Antibody Fv variants against an Aquimarina DUF4359 domain-containing protein

Target sequence: MKPKLQTILLAISTILLGGLAYWHYLEANFSAKVIKDRELTITNYKKVINAMGRSGDISVKKLKTELRKEFDVDEKPGYNDYAKEYYYVLYPKKYEVNSREIWDFRGLELILDEEKAFKTITMYKP

Starting Fv: VH: EVQLQESGPSLVKPSQTLSLTCSVTGDSITRDIWNWIRKFPGNKLEYMGYILSKDITDYNPSLKSRISITRDTSKNQYYLQLNSVTTEDTATYYCARLTYSEGMAYWGQGTTLTVSS VL: DVLMTQTPLSLPVSLGDQASISCRSSQSLLDSDGFNMLEWYLQKPGQSPKLLIYKASNRYSGVPDRFSGSGSGTDFTLKISRVEAEDLGVYYCFQALFAPLTFGAGTKLELK

Folding the sequences together gives this model.
């Protein structure tokens, strides 16, 4: 039954090669998306870090002044009644849309507690 | 409960500028995408543009030279300005909120504008 | 611009019929997170448009289960399993992915 063994080995080899081709496709598509998201995120975090460095502390008033050099920041915050938090949405002033998708940008939110003190900065997607 | 309401003139003469206000209650306009849409006689809907932030807007290219969308977060209002109108701008104008999670679930009731000499 | 082609433009029905409306986009509406950013709206005379379906297949809250959306990429369908009088009006598909955002031309659902 030499032909049966050769047929089995060929079938196994074909399945393995098909699986490797599919895995490569997934890696390429996943890696490209991850790289893009990472680049956008890094750019926005660099702007925040530079604003914090220029402020010299975590004073929200000073932080807003520095953030307005890089971001479009409203005069008044929004309020999330469920979370009991104030928020400012941070959109980069030079928002370049190289993507054709309107949802592909990565913004940030400045989150304040109920006393309007700094709490955290998080990612924002509308 | 989010509510939107359009306000502005019902009649404008050709070559004039249309100015409309969308007043929003029940949520802040500092989040999400805030839109202007119009419906022509004959039931054609046209997406006009949106505002996302003070400096982030996008306009239908067919209107780009004539349209401006702005907002005032202290009044929780956003605005449409359309320059150099013609009778072809006669339509019902809507404001609407667009979200990634659920599309445009909230619309104003619409305001009808006639452009006539 | 993404072109949205609806067919048919007019759909005469009897009450209780099944109705099917097609929407085709000139570009894929599958976004980078895997959602088809296609929406269906109904506008009845004298009313604002109402959201029926978002992300191709999700019924908005309060929309009867006789409405269903399907499709992927460039080819989408809205089905009404049993047309009722309150379903009459103009149906629009809308792509919410690429600027400028665009509507289909509309499909008027009307009695024979």
């Amino acid at each position: 039954m030499k032909p049966k063994l050769q047929t089995i080995l060929l079938a196994i080899s074909t399945i393995l090669l098909g699986g490797l081709a599919y895995w490569h496709y997934l890696e390429a598509n996943f890696s490209a998306k991850v790289i893009k998201d990472r680049e956008l995120t890094i750019t926005n975090y660099k702007k925040v870090i530079n604003a914090m460095g220029r402020s010299g502390d975590i004073s929200v008033k000073k932080l807003k002044t520095e953030l307005r050099k890089e971001f479009d920041v409203d005069e008044k915050p929004g309020y999330n009644d469920y979370a009991k938090e104030y928020y400012y949405v941070l959109y980069p002033k030079k928002y370049e849309v190289n993507s054709r998708e309107i949802w592909d940008f990565r913004g940030l939110e400045l989150i304040l507690d109920e006393e309007k003190a700094f709490k955290t900065i998080t990612m924002y997607k509308p | 409960e989010v509510q939107l309401q359009e306000s502005g003139p019902s009649l404008v003469k050709p070559s004039q500028t249309l100015s409309l206000t969308c007043s929003v209650t029940g949520d802040s306009i500092t989040r999400d995408i805030w839109n202007w849409i119009r419906k022509f006689p004959g039931n054609k809907l046209e997406y006009m543009g949106y505002i996302l932030s003070k400096d982030i807007t996008d306009y239908n290219p067919s209107l780009k030279s004539r349209i401006s969308i702005t907002r005032d977060t202290s009044k929780n209002q956003y605005y449409l300005q359309l320059n150099s109108v013609t009778t072809e701008d006669t339509a019902t104008y809507y404001c609407a909120r667009l979200t990634y999670s659920e599309g445009m679930a909230y619309w104003g009731q619409g305001t009808t504008l006639t452009v006539s000499s | 611009d993404v072109l949205m082609t609806q067919t048919p433009l007019s759909l005469p029905v009897s009450l209780g019929d099944q109705a099917s409306i097609s929407c085709r986009s000139s570009q894929s509406l599958l976004d980078s997170d895997g959602f088809n950013m296609l929406e269906w709206y109904l506008q009845k005379p004298g009313q604002s448009p109402k959201l029926l379906i978002y992300k191709a297949s999700n019924r908005y809250s309060g929309v009867p289960d006789r409405f269903s959306g399907s499709g992927s990429g460039t080819d989408f369908t809205l089905k009404i399993s049993r047309v009722e009088a309150e379903d009459l009006g103009v149906y629009y598909c809308f792509q919410a992915l690429f600027a400028p955002l665009t509507f289909g031309a509309g499909t008027k659902l009307e009695l024979k």

The site combined strand residues of the target (Tyr87, Glu109, Tyr124) with loops bearing Asp72, Asp74, Tyr91, Arg100, Glu101 and Trp103. In the starting design, CDR-H1 reached the strands, CDR-H2 lay by Asp72 and Tyr91, and CDR-L3 ran along Arg100 to Trp103, with both antibody chains touching that tryptophan. Antibody residues are prefixed H: (heavy) or L: (light) and numbered sequentially along each chain, while target residues have no prefix.

All structures were computed, and every change in binding reflects how a predictive model rated the interface, not a measurement. Each variant was built on the current lead, the best design up to that point, and compared with it.

1. H:Thr30→Ile/L:Ala96→Phe made the Fv more likely to bind, by the model. In CDR-H1, the threonine had only grazed the target, whereas isoleucine packed against Gly78 and Tyr87. In CDR-L3, phenylalanine kept the backbone hydrogen bond to Trp103 and added side-chain packing against it. Nearby, H:Asp27 gained a hydrogen bond to Tyr87, although H:Ser53 lost one to Asp72. Both swaps put more nonpolar surface against an aromatic residue, a plausible source of the gain, but their shares could not be separated. The pair became the current lead.

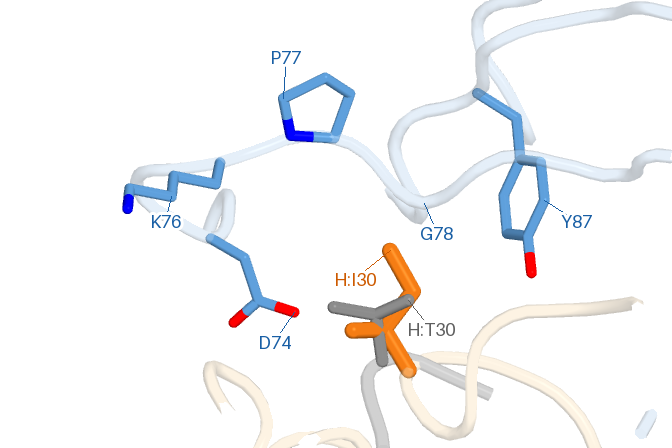
H:Thr30→Ile beside target Asp74, Lys76, Pro77, Gly78 and Tyr87, with the old side chain gray, the new one orange and target residues blue. These views use one predicted model apiece and draw its polar contacts as dashes; only those that persist from model to model count as bonds in the text.

2. With H:Ser28→Ile/L:Asp31→Asn, the predicted chance of binding stayed about the same. The CDR-H1 serine had rested on Gly78 and made a backbone hydrogen bond to Tyr87, while isoleucine merely brushed Pro77 and Gly78. Neither residue at L:31, in CDR-L1, held a steady contact. New packing of H:Leu52 and H:Ile56 on Tyr91 may have offset the losses. Neither swap was kept.

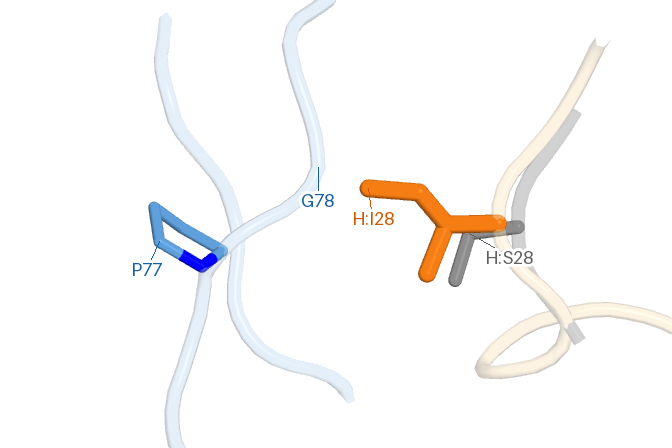
H:Ser28→Ile near target Pro77 and Gly78, with the old binder laid onto the new pose.

3. The model rated H:Asp32→Ala more likely to bind. This CDR-H1 position hydrogen-bonded to Tyr124 through its backbone both before and after, so that bond did not need the carboxylate. Elsewhere, H:Leu52 and H:Ile56 settled onto Tyr91, while H:Asp27 lost its bond to Tyr87. Alanine may have avoided the cost of stripping water from an unpaired charge, though the contacts alone did not establish a reason. The swap joined the current lead.

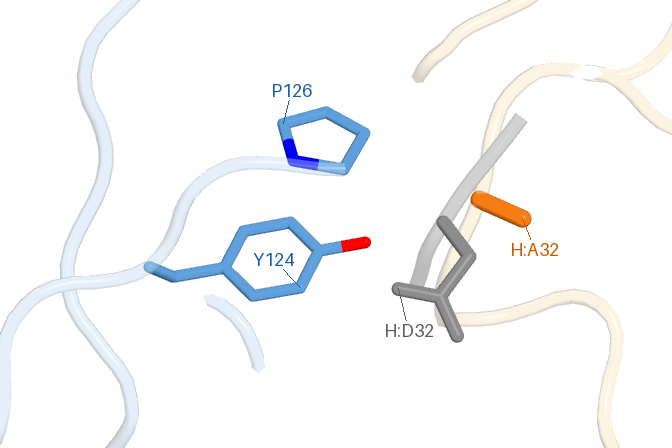
H:Asp32→Ala with target Tyr124 and Pro126.

4. L:Phe98→Ser left the Fv about as likely to bind, by the model. The CDR-L3 phenylalanine had lain against Arg100 and Glu101, and serine retained only the Arg100 contact. L:Asp31 also came close to the like-charged Glu101. The ring apparently contributed little against these charged loop residues. The current lead was unchanged.

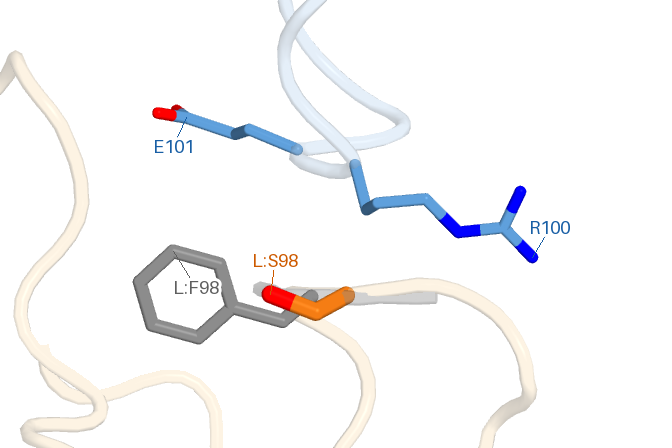
L:Phe98→Ser next to target Arg100 and Glu101.

5. H:Ile30→Leu made no real difference to the modelled likelihood of binding. Isoleucine had packed on Tyr87 and Val89, while leucine kept Tyr87 and exchanged Val89 for Asp74 and Pro77. This part of the site seemed to accept either branching pattern in a hydrophobic side chain of that size. Isoleucine stayed.

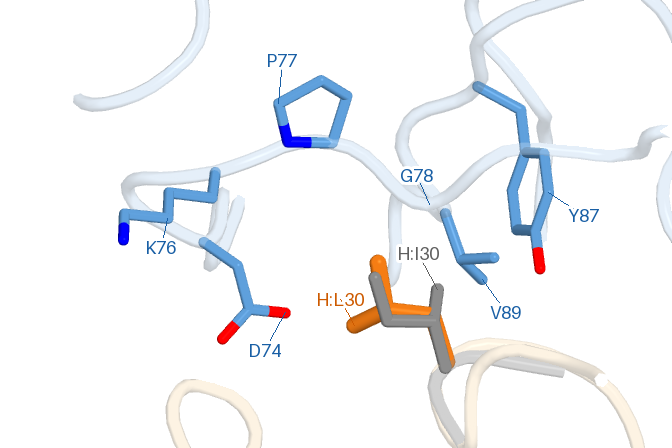
H:Ile30→Leu among target Asp74, Lys76, Pro77, Gly78, Tyr87 and Val89.

6. After H:Asp55→Arg, binding was more likely, by the model. The CDR-H2 aspartate had sat close to Asp72, placing two negative charges together. Arginine packed against Asp72 and formed a salt bridge with it, although it also approached the positive Lys93. Turning a repulsion into an attraction probably outweighed that drawback. This variant took over as the current lead.

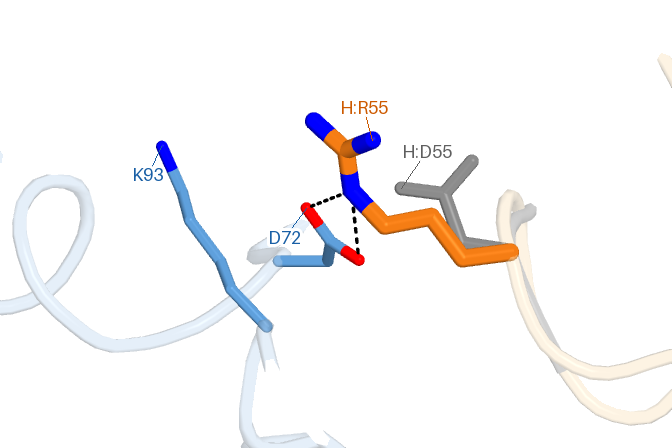
H:Asp55→Arg with target Asp72 and Lys93.

7. H:Arg31→Lys/H:Ile33→Gln, both in CDR-H1, was less likely to bind in the model. Lysine preserved the arginine's packing on Tyr87 and Tyr124 and its salt bridge with Glu109. Glutamine still touched Trp103 but lost the isoleucine's contact with Pro126. A polar amide may have suited that nonpolar patch poorly, or lysine may have fitted the tyrosines less well than arginine's flat guanidinium group. The pair was dropped without either swap being tested alone.

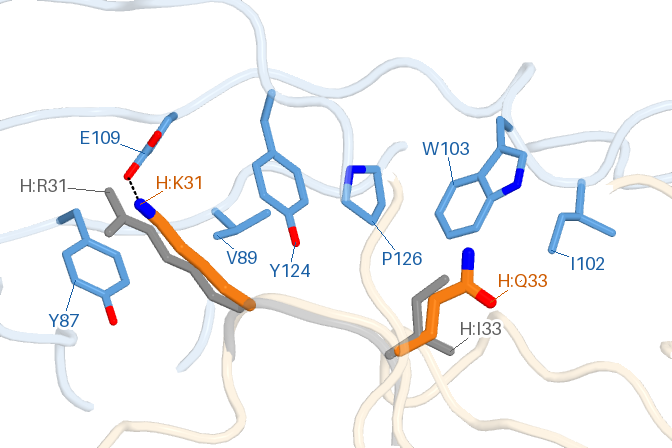
H:Arg31→Lys/H:Ile33→Gln with target Tyr87, Val89, Ile102, Trp103, Glu109, Tyr124 and Pro126.

8. By the model, H:Arg55→Tyr/H:Leu98→Tyr was far less likely to bind. Tyrosine at H:55 still lay against Asp72, but the salt bridge was gone, as was the charge near Lys93. At H:98, in CDR-H3, tyrosine packed on Trp103 as leucine had. The lost ion pair was the most visible explanation, although the bulkier ring beside Trp103 could also have contributed. Both swaps were discarded.

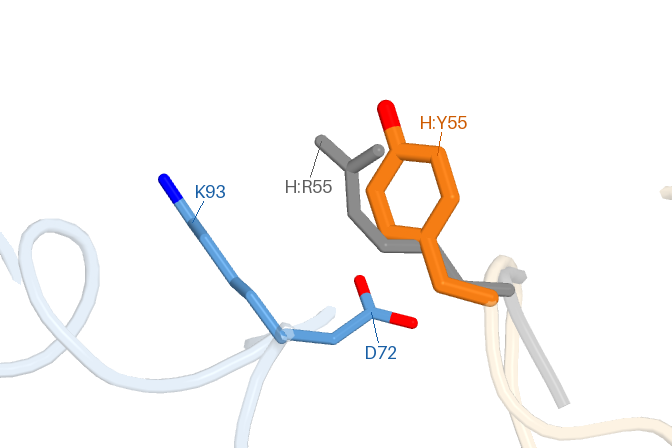
H:Arg55→Tyr beside target Asp72 and Lys93.

9. L:Phe98→Ser, now on a lead carrying H:Arg55, left the predicted likelihood of binding essentially level. Where phenylalanine had packed on Arg100 and Glu101, serine only skimmed those residues and Ile102. This again suggested that the ring was dispensable, and that serine alone offered no advantage. The current lead stood.

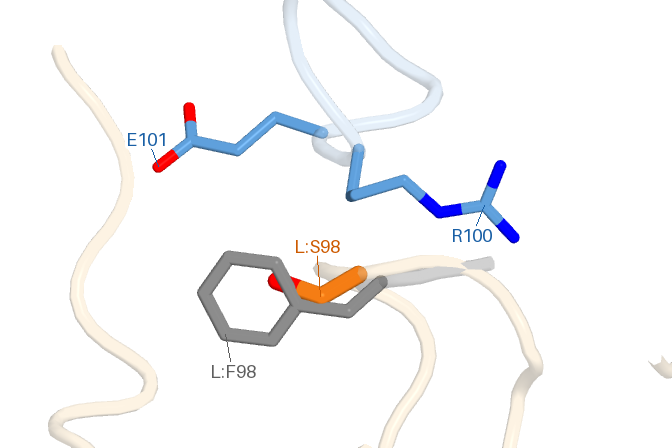
L:Phe98→Ser by target Arg100 and Glu101.

10. H:Asp58→Tyr/L:Phe98→Ser came out more likely to bind, by the model. The CDR-H2 aspartate had made no steady contact, and tyrosine just reached Val97. L:Ser98 gave up the ring's packing on Glu101, stayed against Arg100 and hydrogen-bonded to its backbone. L:Ser32 gained hydrogen bonds to Glu101, while L:Ala99 lost a backbone bond to Arg100. Because the serine swap had twice been neutral alone, the gain probably came from the tyrosine or from the combination. Both were carried forward.

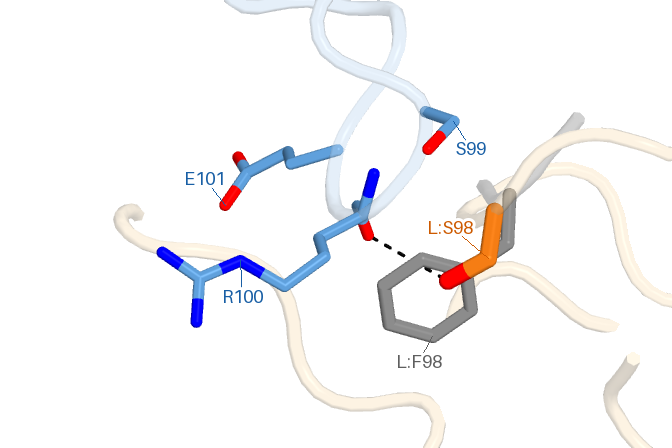
L:Phe98→Ser with target Ser99, Arg100 and Glu101.

11. The model found H:Ile33→Leu/H:Tyr100→Lys more likely to bind. Leucine kept the isoleucine's packing on Trp103 and Pro126. In CDR-H3, lysine stayed against Trp103 but gave up the tyrosine's packing on Lys125 and its backbone hydrogen bond with Pro126. L:Asp33 also lost its salt bridge with Lys125, while H:Ile30 gained packing on Val89. These changes, mostly losses, did not explain the improvement. The variant became the current lead.

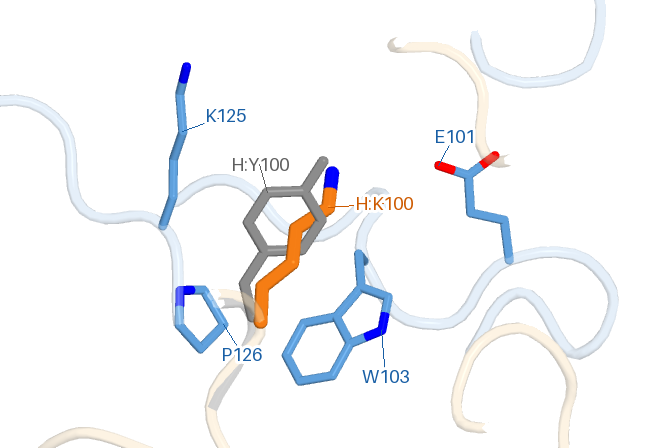
H:Tyr100→Lys with target Glu101, Trp103, Lys125 and Pro126.

12. H:Tyr58→Gly made binding less likely in the model. In the current lead the tyrosine packed on Val97, whereas glycine, with no side chain, had no steady contact. Neighbouring H:Ile56 also came away from Pro92. This single swap supported a role for the ring, probably in covering Val97, although glycine may also have loosened CDR-H2. Tyrosine was retained.

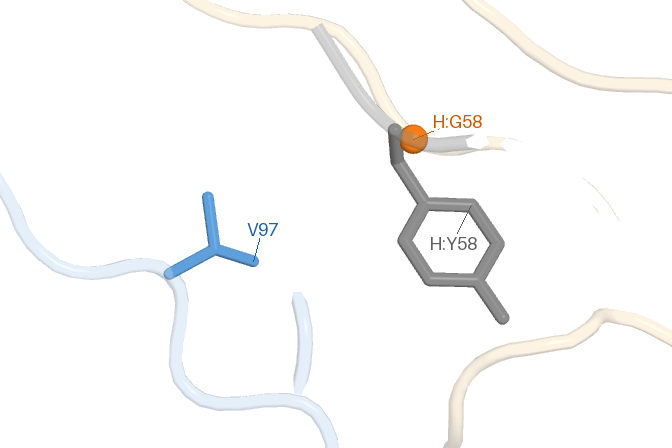
H:Tyr58→Gly near target Val97.

13. With H:Arg31→Met/H:Ser53→Val, the modelled chance of binding fell sharply. Methionine still packed on Tyr87 and Tyr124 and made a backbone hydrogen bond to the latter, but it could not form the salt bridge with Glu109. In CDR-H2, valine touched Tyr91 as serine had. H:Ile30 lost its packing on Tyr87 and Val89 and its backbone bond to Tyr91. The missing charge, crowding by valine, or both may have unseated CDR-H1. Neither swap was adopted.

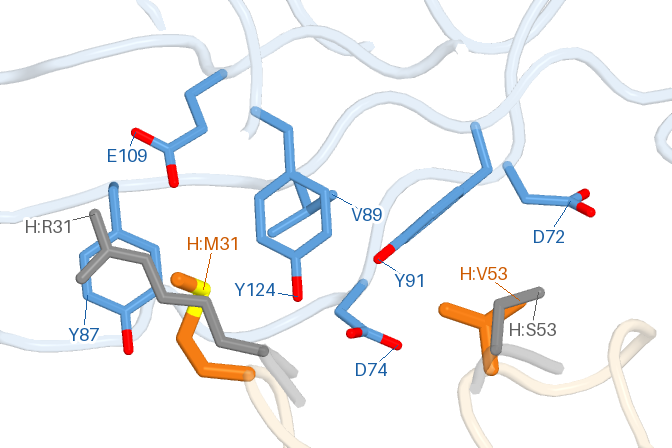
H:Arg31→Met/H:Ser53→Val with target Asp72, Asp74, Tyr87, Val89, Tyr91, Glu109 and Tyr124.

14. H:Arg31→Ser/L:Ser98→Leu was much less likely to bind, by the model. The short serine at H:31 kept only Tyr124, losing both the Tyr87 packing and the Glu109 salt bridge. Leucine at L:98 lay against Arg100 and Glu101 without the hydrogen bond to the Arg100 backbone, and L:Ser32 lost a backbone bond to Glu101. Since L:98 had earlier tolerated both a large and a small residue, removing the arginine was the likelier cause. The current lead was kept.

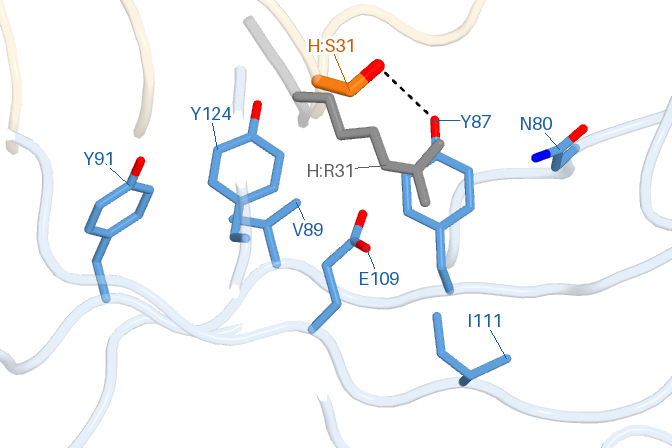
H:Arg31→Ser with target Asn80, Tyr87, Val89, Tyr91, Glu109, Ile111 and Tyr124.

15. H:Tyr50→Leu lowered the predicted likelihood of binding. This CDR-H2 tyrosine had only a glancing contact with Val97, and leucine had no steady one. H:Ile56 again lost its packing on Pro92. So little direct contact hardly accounted for the drop, and the ring may instead have supported its neighbours in the loop. The swap was not kept.

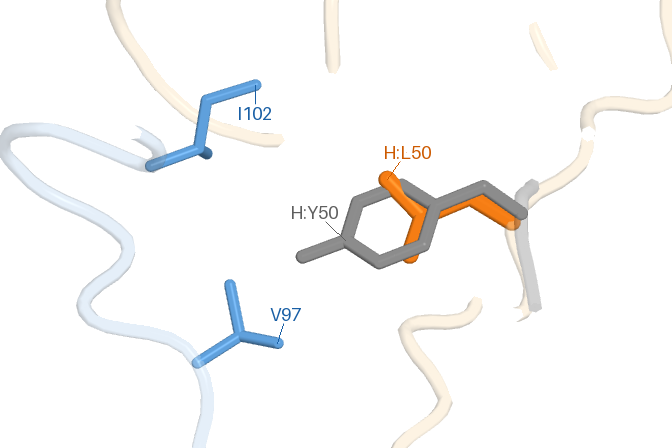
H:Tyr50→Leu near target Val97 and Ile102.

The best design overall was variant 11, carrying H:Thr30→Ile/H:Asp32→Ala/H:Ile33→Leu/H:Asp55→Arg/H:Asp58→Tyr/H:Tyr100→Lys/L:Ala96→Phe/L:Phe98→Ser. By the model, it was far more likely to bind than the starting Fv, and its interface was predicted with confidence.

Final Fv: VH: EVQLQESGPSLVKPSQTLSLTCSVTGDSIIRALWNWIRKFPGNKLEYMGYILSKRITYYNPSLKSRISITRDTSKNQYYLQLNSVTTEDTATYYCARLTKSEGMAYWGQGTTLTVSS VL: DVLMTQTPLSLPVSLGDQASISCRSSQSLLDSDGFNMLEWYLQKPGQSPKLLIYKASNRYSGVPDRFSGSGSGTDFTLKISRVEAEDLGVYYCFQFLSAPLTFGAGTKLELK

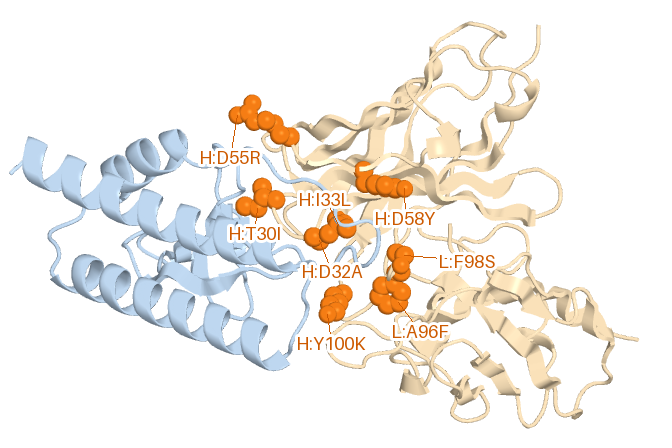
The whole final complex, with the target pale blue, the binder pale orange and the side chains that differ from the start as orange spheres.

For this target, the predictions favored positive side chains facing its acidic residues. Arginine at H:55 paired with Asp72, and arginine at H:31 paired with Glu109 while packing on Tyr87 and Tyr124. Every variant that replaced H:Arg31 fared worse, most severely when the charge was lost, although each included a second swap. Framework H:Arg71 supplied a further salt bridge, to Asp74, that was not tested.

The predictions also favored nonpolar cover for the target's aromatic and aliphatic residues: isoleucine or leucine at H:30 against Tyr87, and tyrosine at H:58 over Val97, with H:Tyr50 retained nearby. In the best design, Trp103 was surrounded by H:Leu33, H:Leu98, H:Lys100, L:Met37 and L:Phe96, while H:Leu52 and H:Ile56 packed on Phe105. Alanine sufficed at H:32 and serine at L:98, where extra bulk brought no predicted benefit. The choices to avoid were aspartate at H:32 or H:55, glycine at H:58 and leucine at H:50. On the weaker evidence of paired swaps, the same went for an uncharged residue at H:31 or H:55 and a polar one at H:33.